Q: The target is the bacterial small ribosomal subunit protein bS6, and the binder is a nanobody.

Target sequence: MKSIEKNYEIMVILEKENALAKNGAFFDNFNKLLNSADGKALKESFWGERKFSYPIRKLEKGVYTVIEFECPPAKIKAIEGKLKLEKGVVRYMISQRSKGKSQK

Starting design: QVQLVESGGGLVQAGGSLRLSCAVSGRSLSNGTDGWFRQAPGKEREFVAGIISPGNFTYVADSAKGRFTISRDNAKNSVYLQMDSLKPEDTALYYCAARPKSGLLGLVKPEGYDYWGQGTQVTVSS

This is the structural model for those sequences.
């Protein structure tokens, strides 16, 4: 079956000790979700650890990364549902990206 | 051609310290990811610590947190693992590993790395 895939990006802010403590469990779960949704990760832009301007959930800092991925739009809600349950995720935001012809 | 050569392993008493070195040739440490893994007899290779370049982001596995520190020296093109408060369960063959990709995806998985050294033995006696 031919699925119409869209490009997305997710910005993730992670609490270092919890998100990475289970051998990168968030990233394993995220990859599994993408694969089961007929998607895949395309690119990671790692921003590193940053101090927050204000404490977030009593945390003074977090780890920022942006992952570009593709998947069918119908699967985005399922991905978000799993992300909301991830212990080490402080915040995330998923945005759709456009595929321009000049990308070639 | 990228090559990684570990050194600094040996026999040490529990509670002691060792410093492992990984000399890197064929690539700069200014970009990419470098890590340490270990494999005890009969067990799978497991992540110990990683460092992401550029910057100084480091991550240490739960089993070694507070005891091990990863660092790099760009001038000497080397990656280090300082191991303190060693325990008998730290006994293993330690490998340094590298990849040109910077980031968290695949950081703790052996499959996420392109280059490997031959390993250096660390033995911790009680």
């Amino acid at each position: 079956m031919k699925s119409i895939e869209k490009n997305y990006e997710i910005m993730v802010i992670l609490e270092k000790e919890n998100a990475l403590a289970k051998n990168g469990a968030f990233f394993d779960n995220f990859n599994k979700l993408l694969n089961s949704a007929d998607g895949k990760a395309l690119k990671e832009s790692f921003w590193g650890e940053r101090k927050f301007s204000y404490p977030i959930r009593k945390l003074e800092k977090g780890v920022y990364t942006v992952i570009e991925f593709e998947c069918p739009p119908a699967k985005i809600k399922a991905i978000e549902g799993k992300l909301k349950l991830e212990k080490g995720v402080v915040r995330y935001m998923i945005s759709q990206r456009s595929k321009g012809k000049s990308q070639k | 051609q990228v090559q990684l050569v570990e050194s600094g392993g040996g026999l040490v008493q529990a509670g002691g310290s060792l410093r492992l070195s990984c000399a890197v040739s064929g690539r700069s440490l200014s970009n990419g990811t470098d890590g340490w893994f270990r494999q005890a007899p009969g067990k799978e290779r497991e992540f110990v610590a990683g460092i992401i370049s550029p910057g100084n982001f480091t991550y240490v596995a739960d089993s070694a947190k507070g005891r091990f520190t990863i660092s790099r020296d760009n001038a000497k093109n080397s990656v280090y693992l300082q191991m303190d408060s060693l325990k008998p369960e730290d006994t293993a063959l330690y490998y340094c590993a590298a990849r040109p990709k910077s980031g968290l995806l695949g950081l703790v998985k052996p499959e996420g790395y392109d280059y490997w050294g031959q390993g250096t033995q660390v033995t911790v006696s009680s």

How does this design sit?

A: Its CDR2 residues I52, F57 and Y59 cover a patch around target K16, L20 and F46. In CDR3, L104 and L105 lie against target F27 and form backbone hydrogen bonds to target E44, while K109 makes a salt bridge with target D28. Numbering is sequential along each chain, not an antibody scheme. All structures and binding effects here come from prediction, not laboratory measurement.

Q: Binder Y59 touches target L20 and hydrogen-bonds to the backbone of L20 and A21. Does Y to L at position 59 sacrifice binding strength?

A: No, predicted strength is about preserved, and the parent, meaning the best design so far, stays. Leucine keeps the target L20 contact without the hydrogen bonds, suggesting that nonpolar contact is enough here.

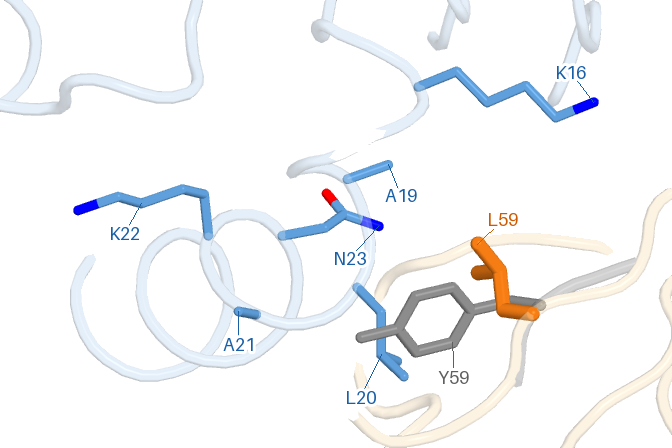
Y to L at position 59, with the old side chain gray, the new one orange and target residues, including L20 and A21, blue. Here and below, any dashes link polar atoms that lie close in one sampled model; the description keeps to bonds found in a majority of the models.

Q: Binder G55 has no steady target contact. Rank G to Q at position 55 against the parent: which binds more strongly?

A: The variant appears stronger in the prediction and becomes the parent. Glutamine hydrogen-bonds to the backbone of target F46 and rests against F46 and G48, probably anchoring CDR2 to a strand that glycine cannot reach.

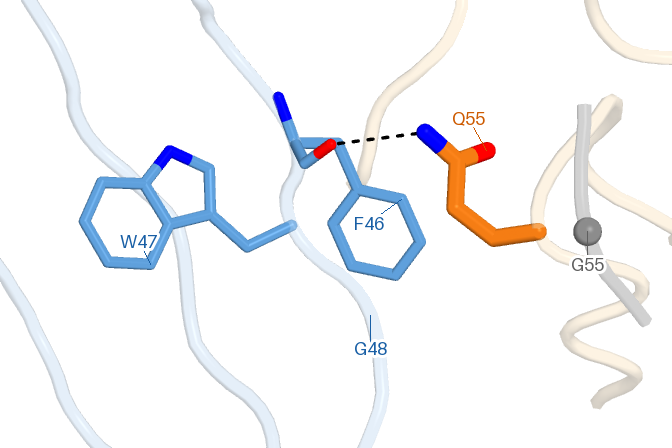
G to Q at position 55, beside target F46, W47 and G48.

Q: Binder Y59 now touches target L20 and A21, bonding to their backbone and that of N23. What is the verdict on Y to D at position 59: tighter, looser or the same?

A: Looser, as modelled, so the parent stays. Aspartate still touches both residues but bonds only to target A21, and binder T58 loses its hydrogen bond to target K16. A charge probably sits poorly on this nonpolar patch.

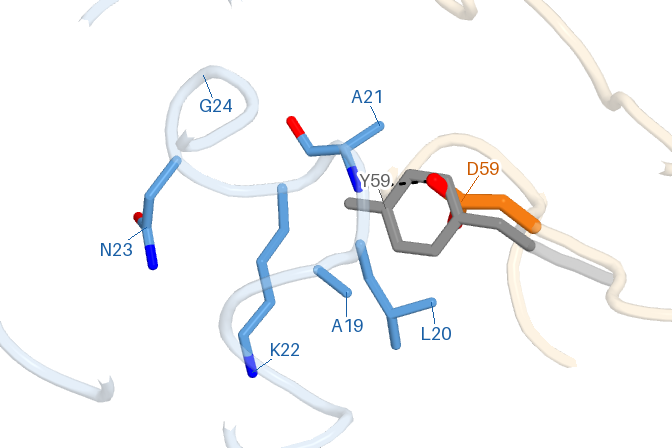
Y to D at position 59, beside target L20, A21 and N23.

Q: Binder F57 lies against target K16, L20, F46 and V63. Does F to E at position 57 sacrifice strength?

A: No, computed strength is about level, and the parent is kept. Glutamate forms a salt bridge with target K16, touches F46 and G48, and bonds to the backbone of E49. These gains may offset the lost ring and the nearby negative charge of target E49.

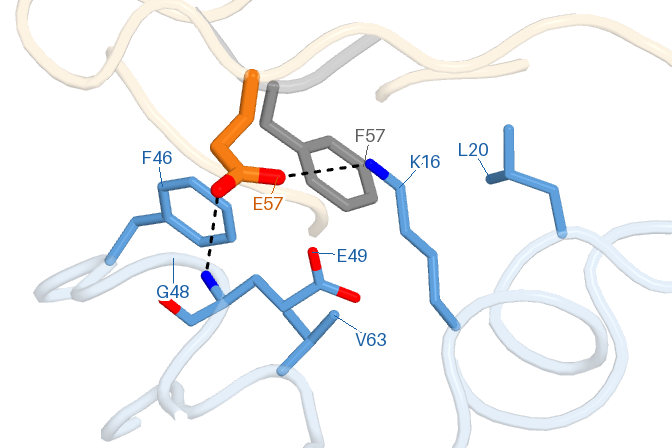
F to E at position 57, among target K16, F46 and E49.

Q: The next trial pairs Y to I at position 59, beside target L20 and A21, with L to W at position 105, where leucine touches target F27, E44 and I67. Which ranks higher, variant or parent?

A: The variant is predicted to bind more strongly, and both substitutions carry forward. Binder I59 touches target K16, L20 and A21. Tryptophan keeps target F27, I67 and the backbone bond to E44, and adds F30, N31 and A41. Its broad ring plausibly fills the space between helix and sheet, though this trial cannot divide the credit.

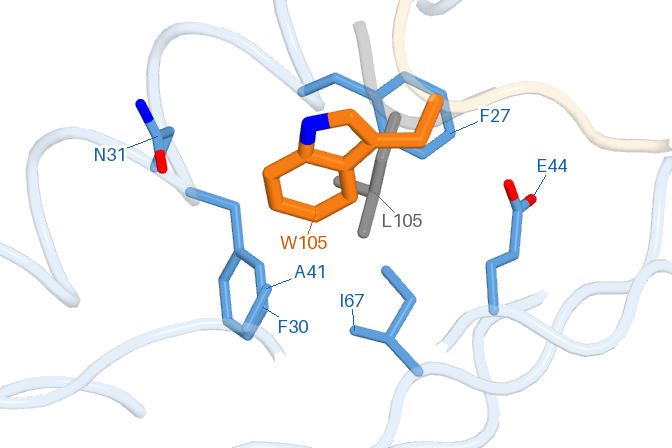
L to W at position 105, among target F27, F30, N31 and I67.

Q: Binder I52 and F57 both touch target F46, and G103 grazes target E44 and F46. What is the verdict on I to S at position 52, F to H at position 57 and G to L at position 103?

A: Much looser, by prediction, so the parent stands. No reliable pose emerges from which to read contacts. Thinner nonpolar cover over target F46 or crowding at position 103 could be responsible.

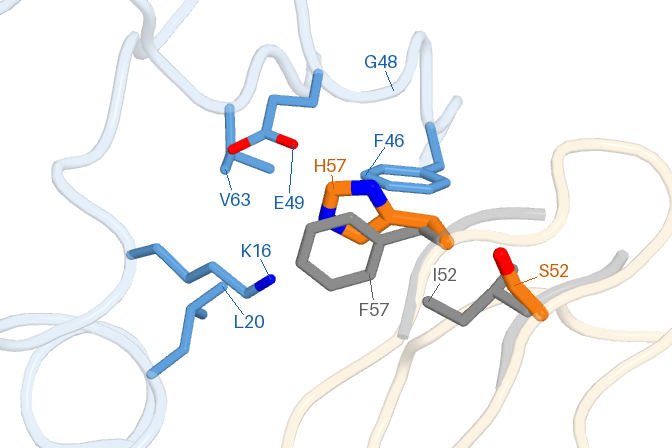
F to H at position 57 and I to S at position 52, laid onto the parent's pose near target K16, L20 and F46.

Q: Binder F57 spans target L20 and F46, and W105 sits against target F27 and I67. Does F to L at position 57 with W to R at position 105 sacrifice strength?

A: Yes, a great deal of predicted strength, and neither is kept. The variant cannot be placed with confidence. Arginine would bring charge into a largely nonpolar pocket, but the smaller residue at 57 may also matter.

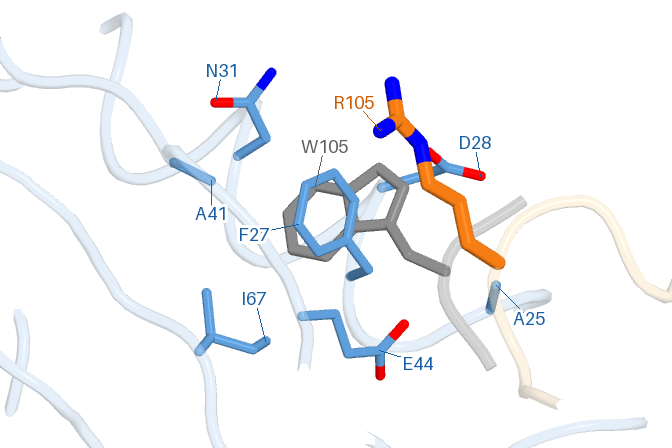
W to R at position 105, near target F27, D28 and E44.

Q: Binder L104 touches target L20, F27, F46 and T65. How does L to F at position 104 rank against the parent?

A: The parent binds far more strongly in the model and stays. Phenylalanine keeps target F46 and the backbone bond to E44, but trades the other contacts for L14 and V63. The site seems to select for shape as well as nonpolar character.

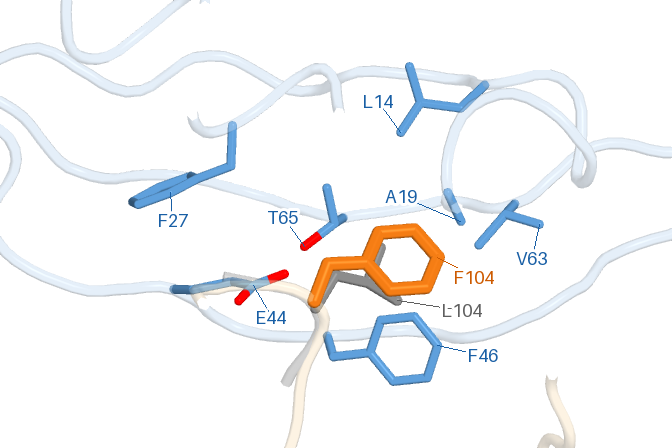
L to F at position 104, among target L14, F27, F46 and V63.

Q: Binder Q55 bonds to target F46, I59 touches target K16, L20 and A21, and V108 meets target N23. Is binding tighter, looser or the same with Q to G at position 55, I to Y at position 59 and V to I at position 108?

A: About the same, as computed, so the parent is unchanged. Glycine loses its hold, tyrosine touches only target L20, and isoleucine just brushes target L20, A21 and K22. The contacts do not explain why this costs so little.

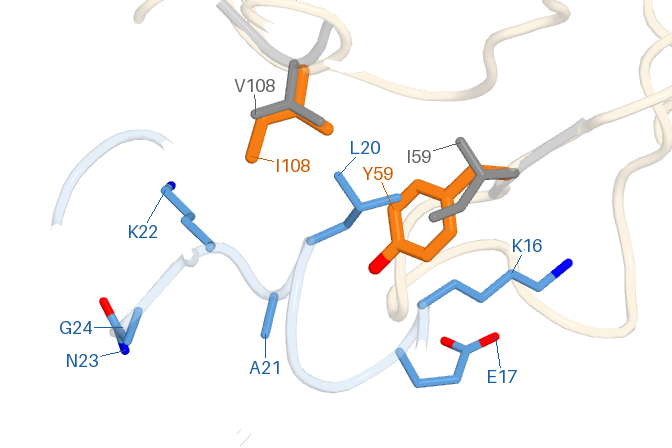
I to Y at position 59 and V to I at position 108, near target L20, A21 and N23.

Q: Binder W105 touches target F27, F30, N31, A41 and I67. Does W to G at position 105 sacrifice strength?

A: Yes, predicted strength falls, and tryptophan stays. Glycine retains the backbone bond to target E44 but nothing of the ring's packing, which suggests that filling this pocket matters.

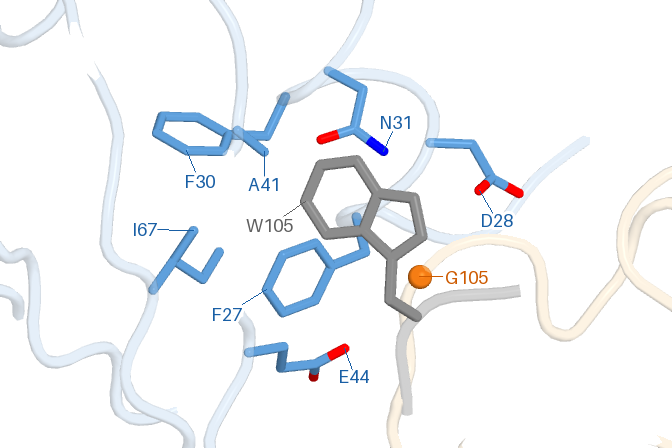
W to G at position 105, among target F27, F30 and I67.

Q: Binder W105 fills that pocket, K109 pairs with target D28, and G112 has no steady contact. How do W to L at position 105, K to R at position 109 and G to S at position 112 together rank against the parent?

A: The parent is predicted to bind more strongly and is retained. Leucine misses target F30, N31 and A41. Arginine keeps the salt bridge but approaches positively charged target K32, and serine makes no steady contact. The emptier pocket is a likely cause, perhaps alongside charge repulsion.

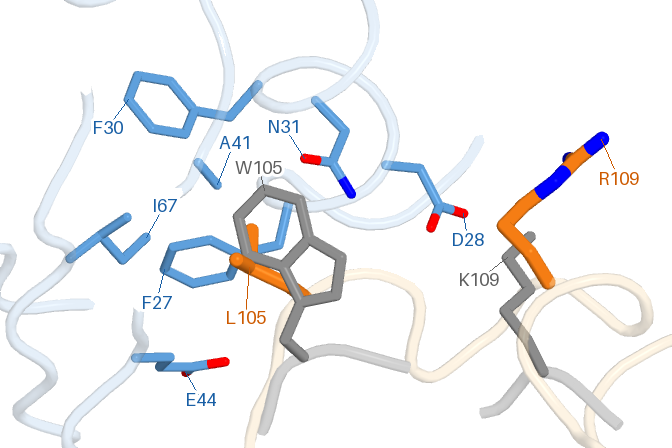
W to L at position 105 and K to R at position 109, near target F27, D28 and I67.

Q: Binder I59 touches target K16, L20 and A21, G103 skims target E44 and F46, and L107 has no stable contact. What is the verdict on I to F at position 59, G to N at position 103 and L to F at position 107?

A: Tighter, in the prediction, and this becomes the parent. Binder F59 lies along target K16, E17 and L20, N103 hydrogen-bonds to target E44, and binder F107 and V108 both reach target L20. Better burial of that leucine and the new bond may each contribute.

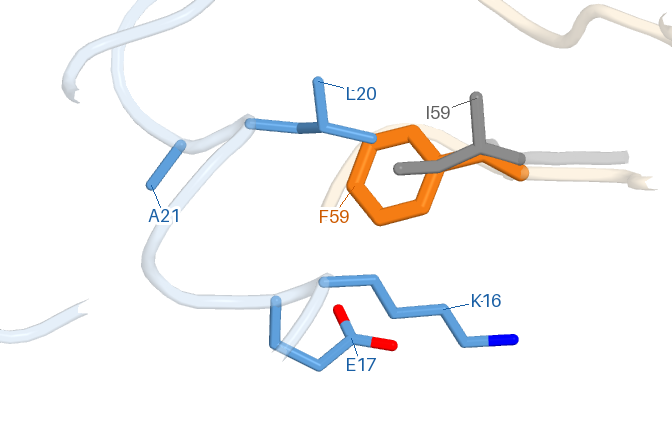
I to F at position 59, beside target K16, E17 and L20.

Q: Binder F57 touches target K16, L20, F46, E49 and V63, and F107 shares target L20. Does F to D at position 57 with F to G at position 107 sacrifice strength?

A: Yes, the modelled loss is large, and the parent stays. There is no dependable pose, but removing both rings probably uncovers target L20. Since glutamate is tolerated at 57 in an earlier parent, negative charge alone is a doubtful explanation.

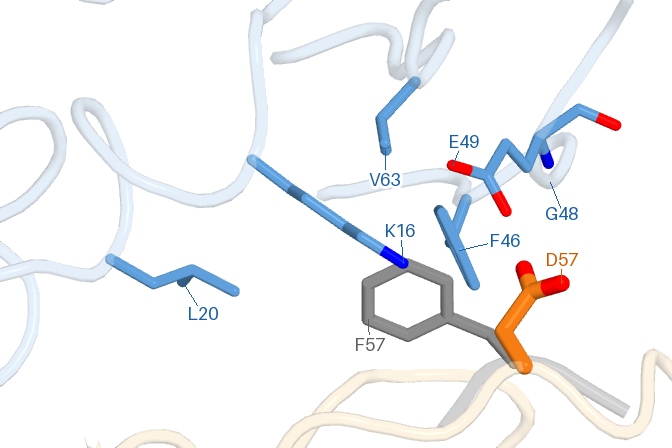
F to D at position 57, laid onto the parent's pose near target K16, F46 and E49.

Q: Binder F57 has those same contacts, and S102 only brushes target F46. Which binds more strongly, the parent or a variant with F to T at position 57 and S to A at position 102?

A: The parent, by prediction, so it remains. Threonine reaches only target F46, and alanine stays as peripheral as serine. The shorter reach at 57 is the likelier cause, though it is not isolated.

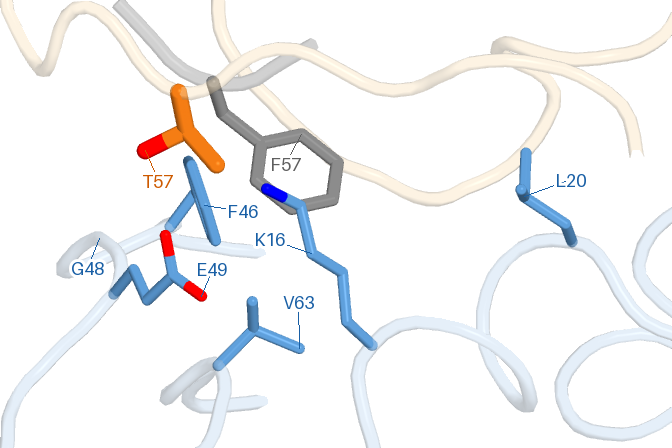
F to T at position 57, among target L20, F46 and V63.

Q: Binder I52 rests on target F46, S102 grazes it, and W105 occupies the pocket by target F27. What is the verdict on I to F at position 52, S to E at position 102 and W to N at position 105?

A: Far looser, as computed, and none carries forward. The pose is too uncertain to assign contacts. Small, polar asparagine probably cannot fill the pocket, and the other substitutions may add to the loss.

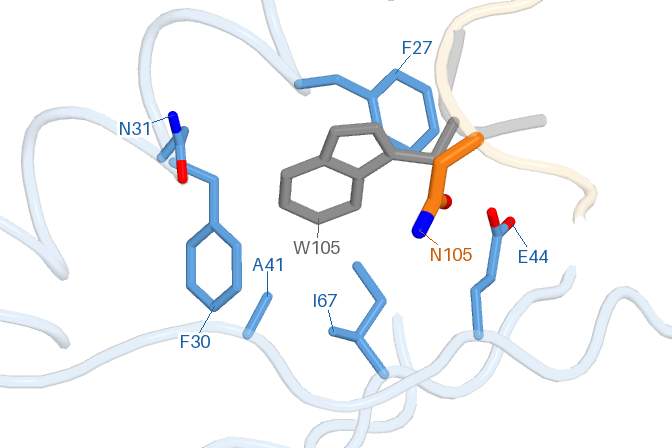
W to N at position 105, laid onto the parent's pose near target F27, F30 and I67.

Q: Binder F59 touches target K16, E17 and L20, S102 skims target F46, and N103 bonds to target E44. Do F to L at position 59, S to D at position 102 and N to S at position 103 sacrifice strength?

A: No, expected strength is roughly preserved, and the parent stays. Leucine covers target K16, L20 and A21, aspartate remains peripheral, and serine touches target E44 without the hydrogen bond. Neither that bond nor a ring at 59 seems essential.

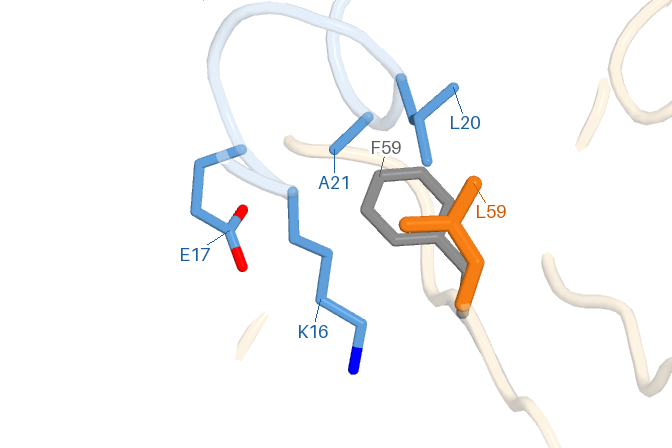
F to L at position 59, beside target K16, L20 and A21.

Q: Which design is best overall?

A: The current parent, which has a confidently modelled interface and is predicted to bind far better than the start. It carries G to Q at position 55, Y to F at position 59, G to N at position 103, L to W at position 105 and L to F at position 107.

Final design: QVQLVESGGGLVQAGGSLRLSCAVSGRSLSNGTDGWFRQAPGKEREFVAGIISPQNFTFVADSAKGRFTISRDNAKNSVYLQMDSLKPEDTALYYCAARPKSNLWGFVKPEGYDYWGQGTQVTVSS

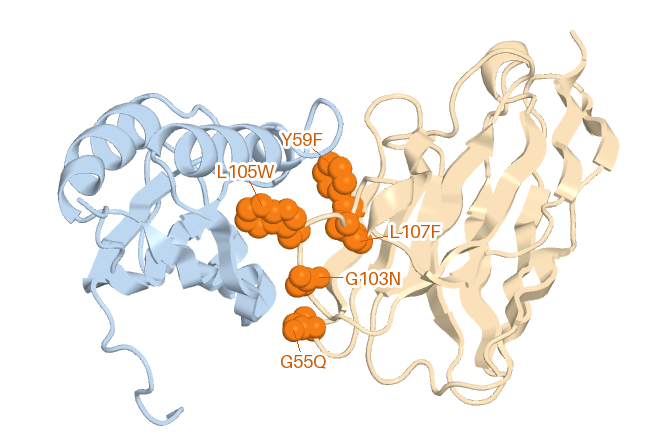
The whole final complex, with the target pale blue, the binder pale orange and side chains that differ from the start as orange spheres.

Q: What does this target want from a binder?

A: The predictions favor nonpolar cover over target L20, F27 and F46. In CDR3, that means tryptophan at 105 and leucine at 104, both with backbone bonds to target E44. In CDR2, they favor phenylalanine at 57, although glutamate matches it in one setting, and a hydrophobic residue at 59. Binder Q55 helps when introduced but can be lost in one combination, while N103 and F107 have support only as part of a group.

The predictions disfavor aspartate at 59, phenylalanine at 104 and glycine at 105. Combinations that replace W105, or that shrink F57 alongside other changes, also fare poorly.